Substitutions in a nanobody against an iron complex transport protein

The target is an iron complex transport system substrate-binding protein from Cyclobacteriaceae.

Target sequence: MKWIREYFVKNALEKPKKKNAQKSILLHIENIKTIGILGNNKEEIEKITAVIHEELNEGIEVLGNYYDEKSVDEQAFSYKDFTLFGKPGEKLNHLLSLRPDLIIFTSEKLNYFTLYLLQLQATSYSMGFFSEELKPYLDLMLNKEEKDIQSGTALLIKYLKQIN

Starting nanobody, numbered sequentially like the target: QVQLQESGGGLVQAGGSLRLSCAASGSIPSINIMGWYRQAPGKEREFVATINTGGSTNYADSVKGRFTISRDNAKNTVYLQMNSLKPEDTAVYYCAVLDIIRGPPIIVNDYWGQGTQVTVSS

This is the structural model for those sequences.
Amino acid sequence: MKWIREYFVKNALEKPKKKNAQKSILLHIENIKTIGILGNNKEEIEKITAVIHEELNEGIEVLGNYYDEKSVDEQAFSYKDFTLFGKPGEKLNHLLSLRPDLIIFTSEKLNYFTLYLLQLQATSYSMGFFSEELKPYLDLMLNKEEKDIQSGTALLIKYLKQIN
Amino acid sequence: QVQLQESGGGLVQAGGSLRLSCAASGSIPSINIMGWYRQAPGKEREFVATINTGGSTNYADSVKGRFTISRDNAKNTVYLQMNSLKPEDTAVYYCAVLDIIRGPPIIVNDYWGQGTQVTVSS
């Protein structure tokens, strides 16, 4: 039944909403209290969390999630967490209610479910690594040849500070 | 997308001079920041000098008055004239280009050269 959910989610992604100008005005680095992560796996999220605490503030609450159809990890989500008609289920609705000040997107799994979860958080400032597919969904993108997650996250934070 | 080719490093006696060059090739926007950083053995990479497209410069305190950064916008080339060299200037010198494409989204391109060795003997 994954393909049925995929059909409805793909249609919902047809017209992503822009959020850039208002977010630039409202995001101040010193006021960040909560950061969301959409990453590849638990280990990557832990590495990104460590960088956030080192480069910003140890008091920042970090909320990490990743797509995995086979994991029982509480941070994992999959197509099974959506209704048959592609709406977020209870777990994802709770996650969406947390509304982080900033989202760091590092997932290389650009499936429709992960992209839709990012789109549903369009009121949050978002940043990640450059790809053409991600341009409609992110506010800040870093384009570099090496994809070391720790150094890349530190650079994203550095440039976020400089632009803000 | 952008390739940085550095040249001009080498061995020089204290009090001598060297001129570093870094040519940037590929798709480079008209507005960018070019600069030099250095890393001595066992130390972290440190800022040396930057220059923007308009010619505004910034220097680390340790090199002010001795080093001069300049650029040729037509050639996308940055230069570092290093005078009155000291043994503590010994390091690998890296060229860097920071390119910001304004949004939406804002895209930051961060390019680095492979470095050129500068060795200053006493």
């Amino acid at each position: 039944m994954k393909w049925i959910r995929e059909y409805f989610v793909k249609n919902a992604l047809e017209k992503p909403k822009k959020k850039n100008a208002q977010k630039s005005i409202l995001l101040h680095i010193e006021n960040i209290k909560t950061i969301g992560i959409l990453g590849n796996n638990k280990e990557e999220i832990e590495k990104i969390t460590a960088v956030i605490h080192e480069e910003l503030n140890e008091g920042i609450e970090v909320l990490g999630n990743y797509y995995d159809e086979k994991s029982v990890d509480e941070q994992a989500f999959s197509y099974k967490d959506f209704t048959l008609f592609g709406k977020p289920g209870e777990k994802l609705n709770h996650l969406l209610s947390l509304r982080p000040d900033l989202i760091i997107f590092t997932s290389e799994k650009l499936n429709y479910f992960t992209l839709y979860l990012l789109q549903l958080q369009a009121t949050s400032y978002s940043m990640g690594f450059f790809s053409e597919e991600l341009k409609p969904y992110l506010d800040l993108m870093l384009n570099k040849e090496e994809k070391d997650i720790q150094s890349g996250t530190a650079l994203l934070i550095k440039y976020l500070k400089q632009i803000n | 997308q952008v390739q940085l080719q550095e040249s001009g490093g080498g061995l020089v006696q204290a009090g001598g001079s060297l001129r570093l060059s870094c040519a940037a090739s590929g798709s480079i926007p008209s507005i960018n920041i070019m600069g030099w950083y250095r890393q001595a053995p066992g130390k972290e990479r440190e800022f040396v000098a930057t220059i923007n497209t308009g010619g505004s410069t910034n220097y680390a305190d340790s090199v002010k008055g001795r080093f001069t950064i300049s650029r040729d916008n037509a050639k996308n080339t940055v230069y570092l004239q290093m005078n009155s060299l000291k043994p503590e200037d010994t390091a690998v010198y890296y060229c860097a280009v920071l390119d910001i494409i304004r949004g939406p989204p804002i895209i930051v391109n961060d390019y680095w050269g492979q470095g050129t060795q500068v060795t200053v003997s006493s």

All structures and binding effects described here are computed predictions, not laboratory measurements.

How does D110E, in the nanobody's CDR3 loop, affect the predicted favourability of binding? It is essentially unaffected. D110 hydrogen bonds to target Y159 and rests against it. The longer glutamate keeps the bond, leans on target K144 instead, and adds a backbone hydrogen bond to target N143. The trade looks even, and the starting design remains the reference, the best so far.

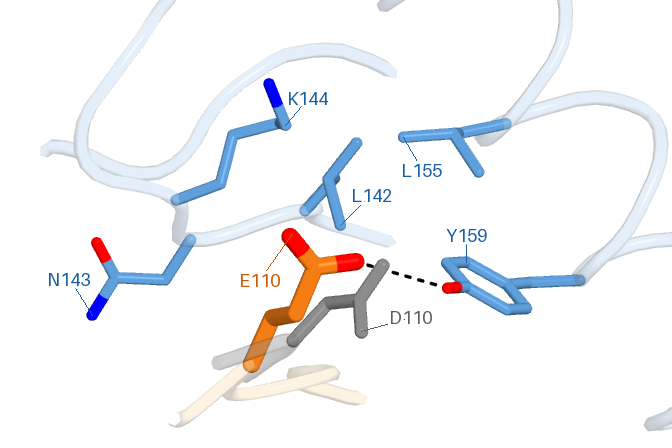
D110E near target N143, K144 and Y159, with the old side chain gray, the new one orange and target residues blue. In every panel, a dashed line is a polar contact in that particular model; some don't hold up in repeat predictions, and the text doesn't count them.

True or false: I106Y with N109H, both in CDR3, is predicted to favour binding. False; the pair disfavours it and is dropped. In the reference, I106 makes backbone hydrogen bonds to target D139 and M141 and nestles against L140 and I163, while N109 hydrogen bonds to target N143. The variant has no reliable placement, and either new ring could be responsible.

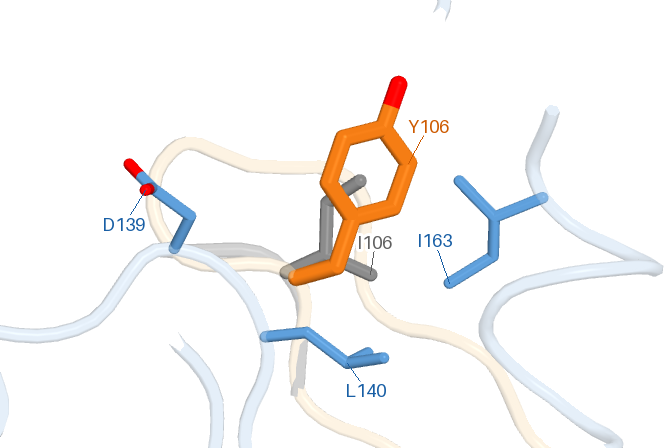
I106Y beside target D139, L140 and I163.

Does D110G compromise predicted recognition of the target? Yes, so D110 stays. The model cannot place this variant with any certainty. Glycine has no side chain to meet target Y159, and its flexibility may also loosen the end of CDR3.

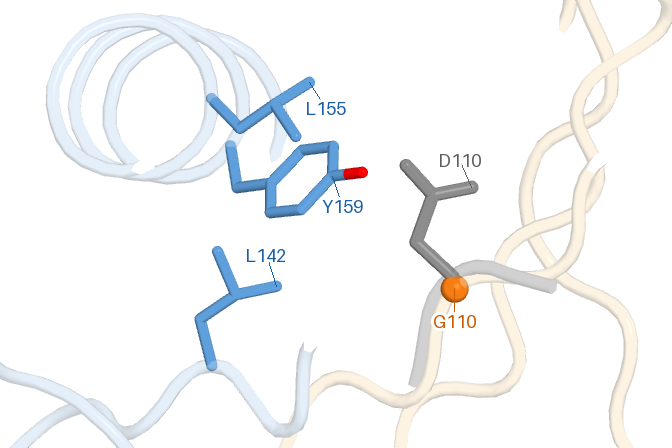
D110G beside target L142, L155 and Y159.

Would the I106P variant be expected to bind less well than the reference? Yes, far less well, and it is discarded. No dependable binding arrangement emerges. Proline lacks a backbone NH and fits extended strands poorly, so it probably disrupts the pairing with target D139 and M141.

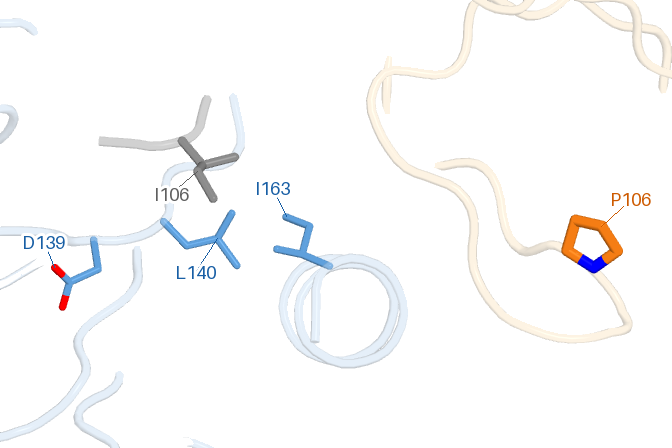
I106P laid onto the reference pose, with target D139, L140 and I163.

What does P104I do to the computed favourability of binding? It leaves it about the same. This CDR3 proline has no consistent partner, whereas isoleucine reaches K19 in a target loop. Touching a flexible lysine apparently adds little, and P104 is retained.

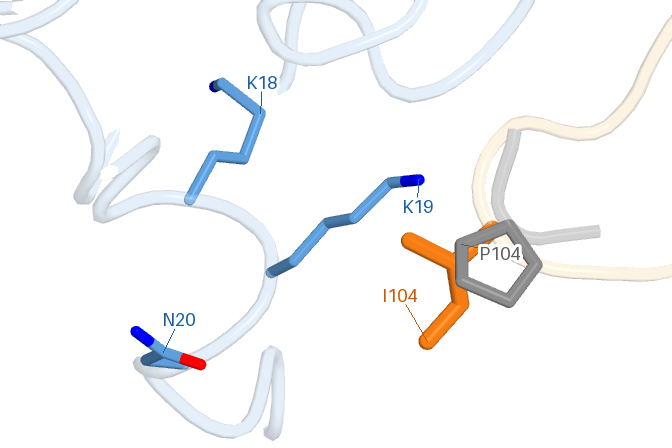
P104I near target K18, K19 and N20.

True or false: N109T should favour binding in the model. True, by a wide margin, and it becomes the new reference. Threonine hydrogen bonds to target N143 just as asparagine did. Elsewhere, the nanobody's framework residue Y37 gains a hydrogen bond to target Q162, while its V108 loses contact with target L142. These contacts hardly explain so large a gain, but threonine's preference for extended backbones may steady CDR3 against the target's strand.

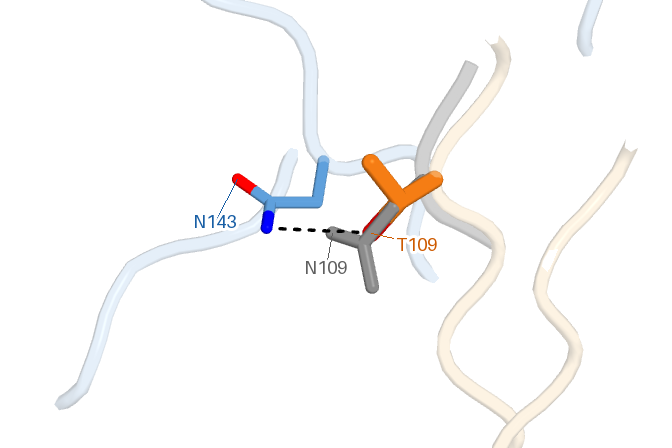
N109T beside target N143.

Is predicted recognition compromised by I107E? Yes, severely, so I107 stays. This CDR3 isoleucine lies against target F130, and the glutamate variant finds no convincing fit. A charge is probably costly beside that nonpolar ring.

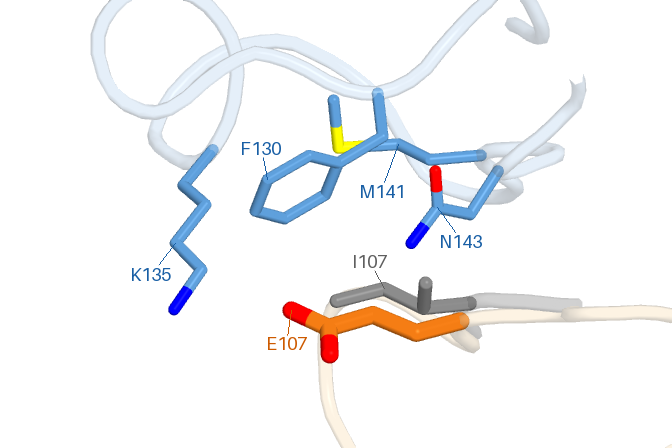
I107E among target F130, K135, M141 and N143.

Would L98V, near the start of CDR3, be predicted to bind less well? Yes, and it is set aside. Valine still touches target Y159, and nanobody T109 settles against target N143. However, nanobody Y37 loses its bond to target Q162, and nanobody D110 loses both its packing on target Y159 and the salt bridge to K144 that it has in the current reference. Leucine's extra reach seems to support these surrounding contacts.

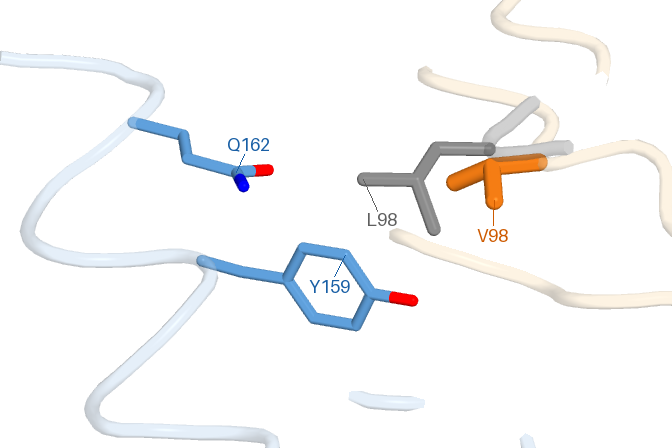
L98V beside target Y159 and Q162.

How do I106L and D110A together affect the modelled favourability of binding? It drops sharply, and neither is kept. Leucine preserves the backbone bonds at 106 but loses the fit against target L140 and I163. Alanine gives up the links to target K144 and Y159 and only grazes N143 and L155. Nanobody I33 and F47 find new contacts on the target's helix, but the nanobody's Y37 bond disappears. Both substitutions remove interactions, so the blame cannot be divided.

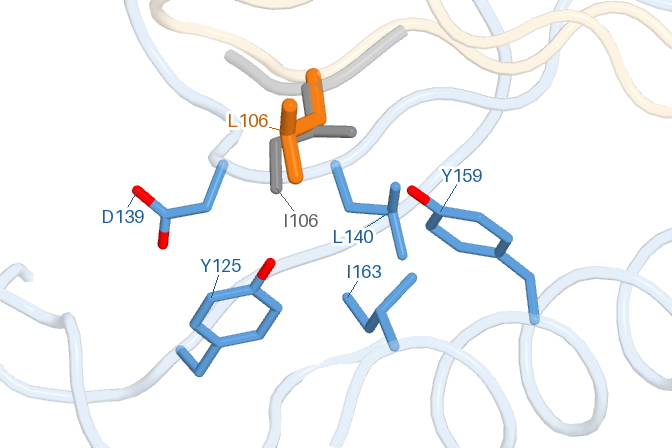
I106L among target Y125, D139, L140, Y159 and I163.

True or false: I100F with I106Y, both in CDR3, is expected to favour binding. False; it strongly disfavours it, and the reference stands. I100 only brushes target I163, which I106 contacts along with L140. The variant's position is unresolved. Two aromatic rings may crowd this patch, though neither is tested alone.

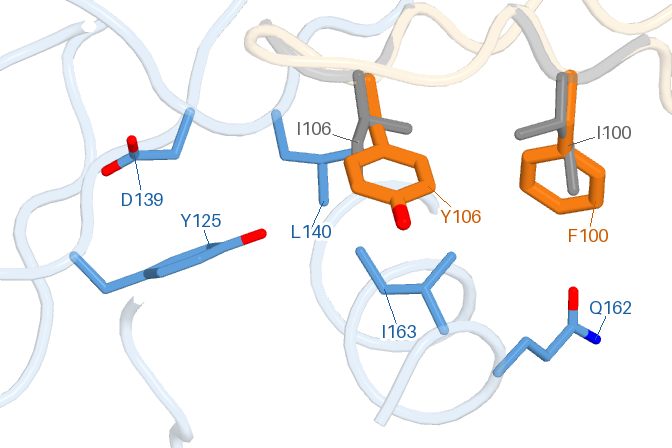
I100F and I106Y near target Y125, L140, Q162 and I163.

Does L98G compromise recognition in the prediction? Yes, greatly, so leucine stays. Glycine scarcely reaches target Y159, and the nanobody shifts. Its Y37 loses the bond to target Q162, and its D110 loses those to target K144 and Y159. Together with the valine result, this suggests that the more side chain is removed here, the greater the cost.

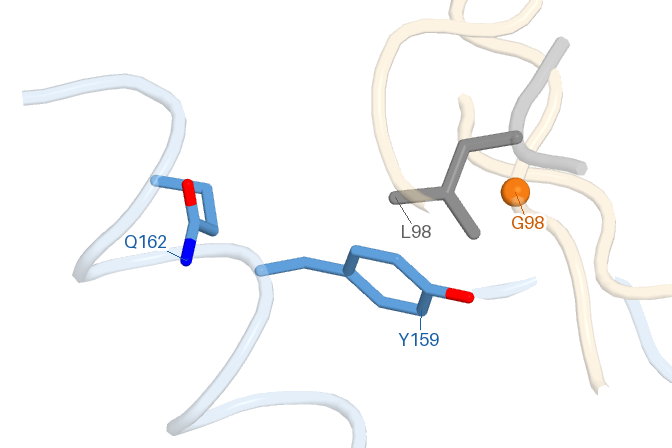
L98G beside target Y159 and Q162.

Would I107F with T109S be expected to bind less well? Yes, much less well, and both are rejected. The reference uses these positions to contact target F130 and N143, but the variant yields no trustworthy complex. Phenylalanine adds bulk and serine lacks threonine's strand-favouring branch, and either might matter.

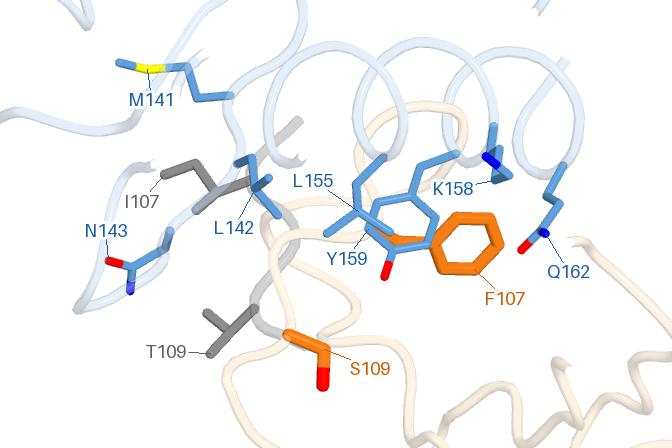
I107F and T109S laid onto the reference pose, near target M141, L142, N143 and Y159.

How does predicted favourability respond to P29F in CDR1 plus D99N in CDR3? It goes up, and this variant becomes the reference. Neither position touches the target consistently, before or after, though nanobody I33 now rests against target Q162. The effect may be indirect, through loop shape or the removal of a charge, and neither substitution can be credited alone.

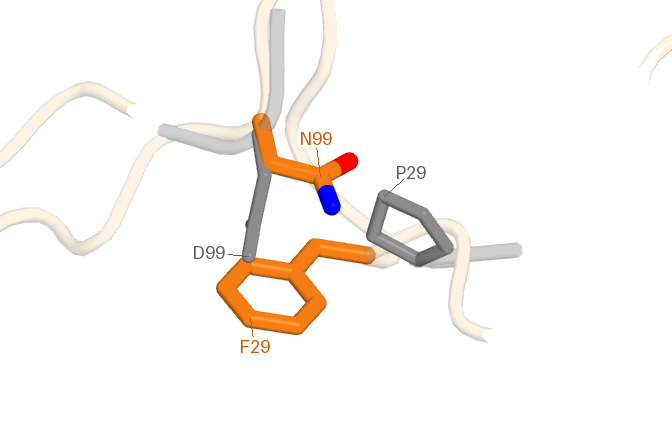
P29F and D99N, with no target residue close enough to draw.

True or false: P105S with I107T, both in CDR3, favours modelled binding. False; it disfavours it and is not carried forward. P105 sits against target K135, D139 and M141, while serine keeps only D139. Threonine still meets target F130, but with a smaller, more polar side chain. Lost nonpolar surface at either position could explain the decline.

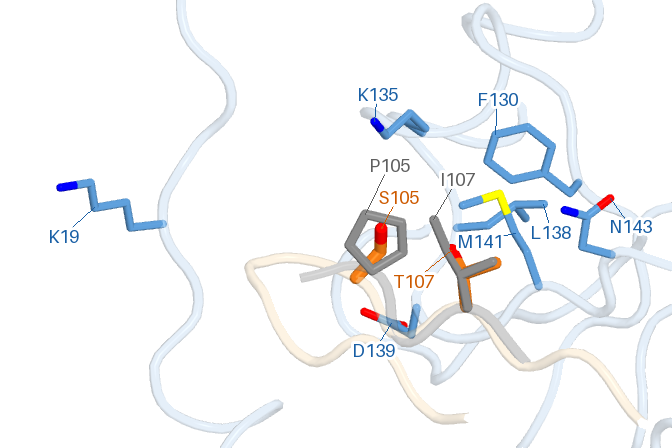
P105S and I107T near target F130, K135, D139 and M141.

Does D110H compromise predicted recognition? Yes, so aspartate stays. Histidine keeps the contacts with target Y159 and adds a backbone bond to N143, but forfeits the K144 salt bridge. Nanobody Y37, F47 and T50 gain contacts along the target's helix, while its I33 and Y37 let go of target Q162, and its E44 moves away from the like-charged target E54. Since only glutamate has matched aspartate at 110, negative charge probably matters there.

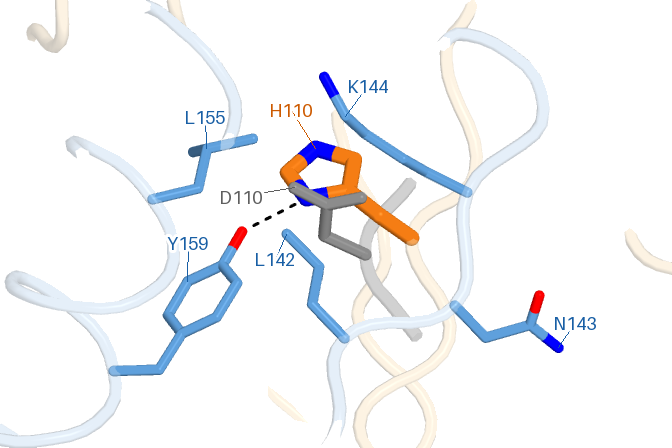
D110H near target N143, K144 and Y159.

Would I100V be predicted to bind less well than the reference? No, about as well. Shortening the side chain removes a faint touch on target I163, which seems to contribute little. The reference keeps I100.

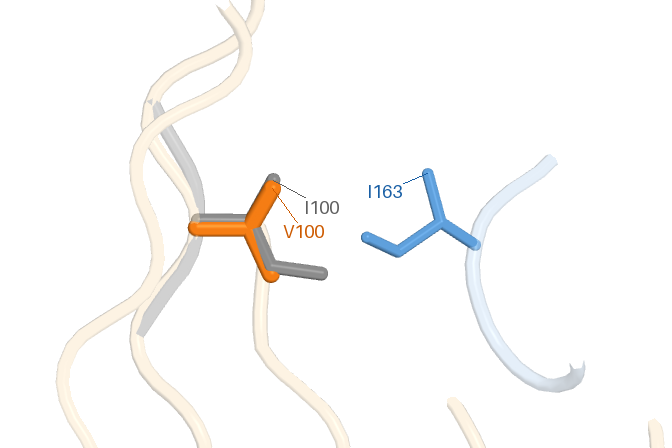
I100V beside target I163.

How is the computed favourability of binding affected by P105V? It barely changes, so P105 remains. Valine keeps proline's contacts with target K135, D139 and M141 and adds L138 and L140. The extra contacts bring no clear gain, but proline's ring appears dispensable when another compact nonpolar residue replaces it.

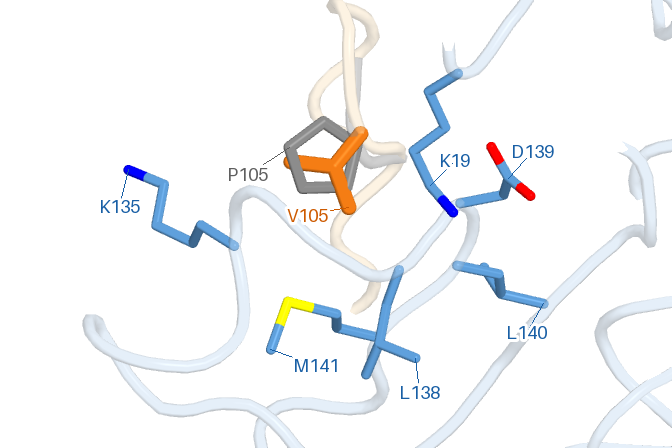
P105V among target K135, L138, D139, L140 and M141.

The best design overall carries P29F, D99N and N109T, and is predicted to bind far better than the starting nanobody.

Final sequence: QVQLQESGGGLVQAGGSLRLSCAASGSIFSINIMGWYRQAPGKEREFVATINTGGSTNYADSVKGRFTISRDNAKNTVYLQMNSLKPEDTAVYYCAVLNIIRGPPIIVTDYWGQGTQVTVSS

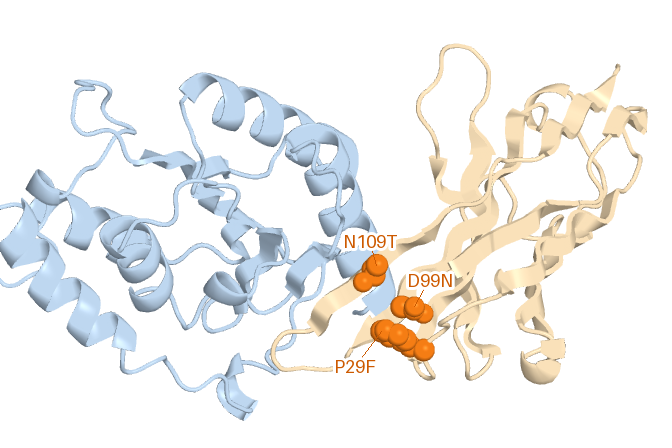
The final complex, with the target pale blue, the nanobody pale orange and the side chains changed from the start as orange spheres.

For this target, the predictions favour a CDR3 that runs alongside the strand, with nanobody I106 and V108 making backbone hydrogen bonds to target D139, M141 and N143. The side chains along that stretch do best when nonpolar: proline or valine at 105 against target M141, isoleucine at 106 against target L140 and I163, and isoleucine at 107 against target F130. Threonine is preferred at 109.

On the target's neighbouring helix, Y159 is best served by a full leucine at nanobody position 98 and an acidic residue at 110, where aspartate also pairs with target K144. Nanobody I33 and Y37 add contacts with target Q162, while positions 100 and 104 tolerate the modest changes tried.

The predictions argue against proline at 106, glutamate at 107, a shorter side chain at 98 and loss of the acid at 110. Aromatic residues at 106 or 107 also fare poorly, although they appear only alongside other substitutions.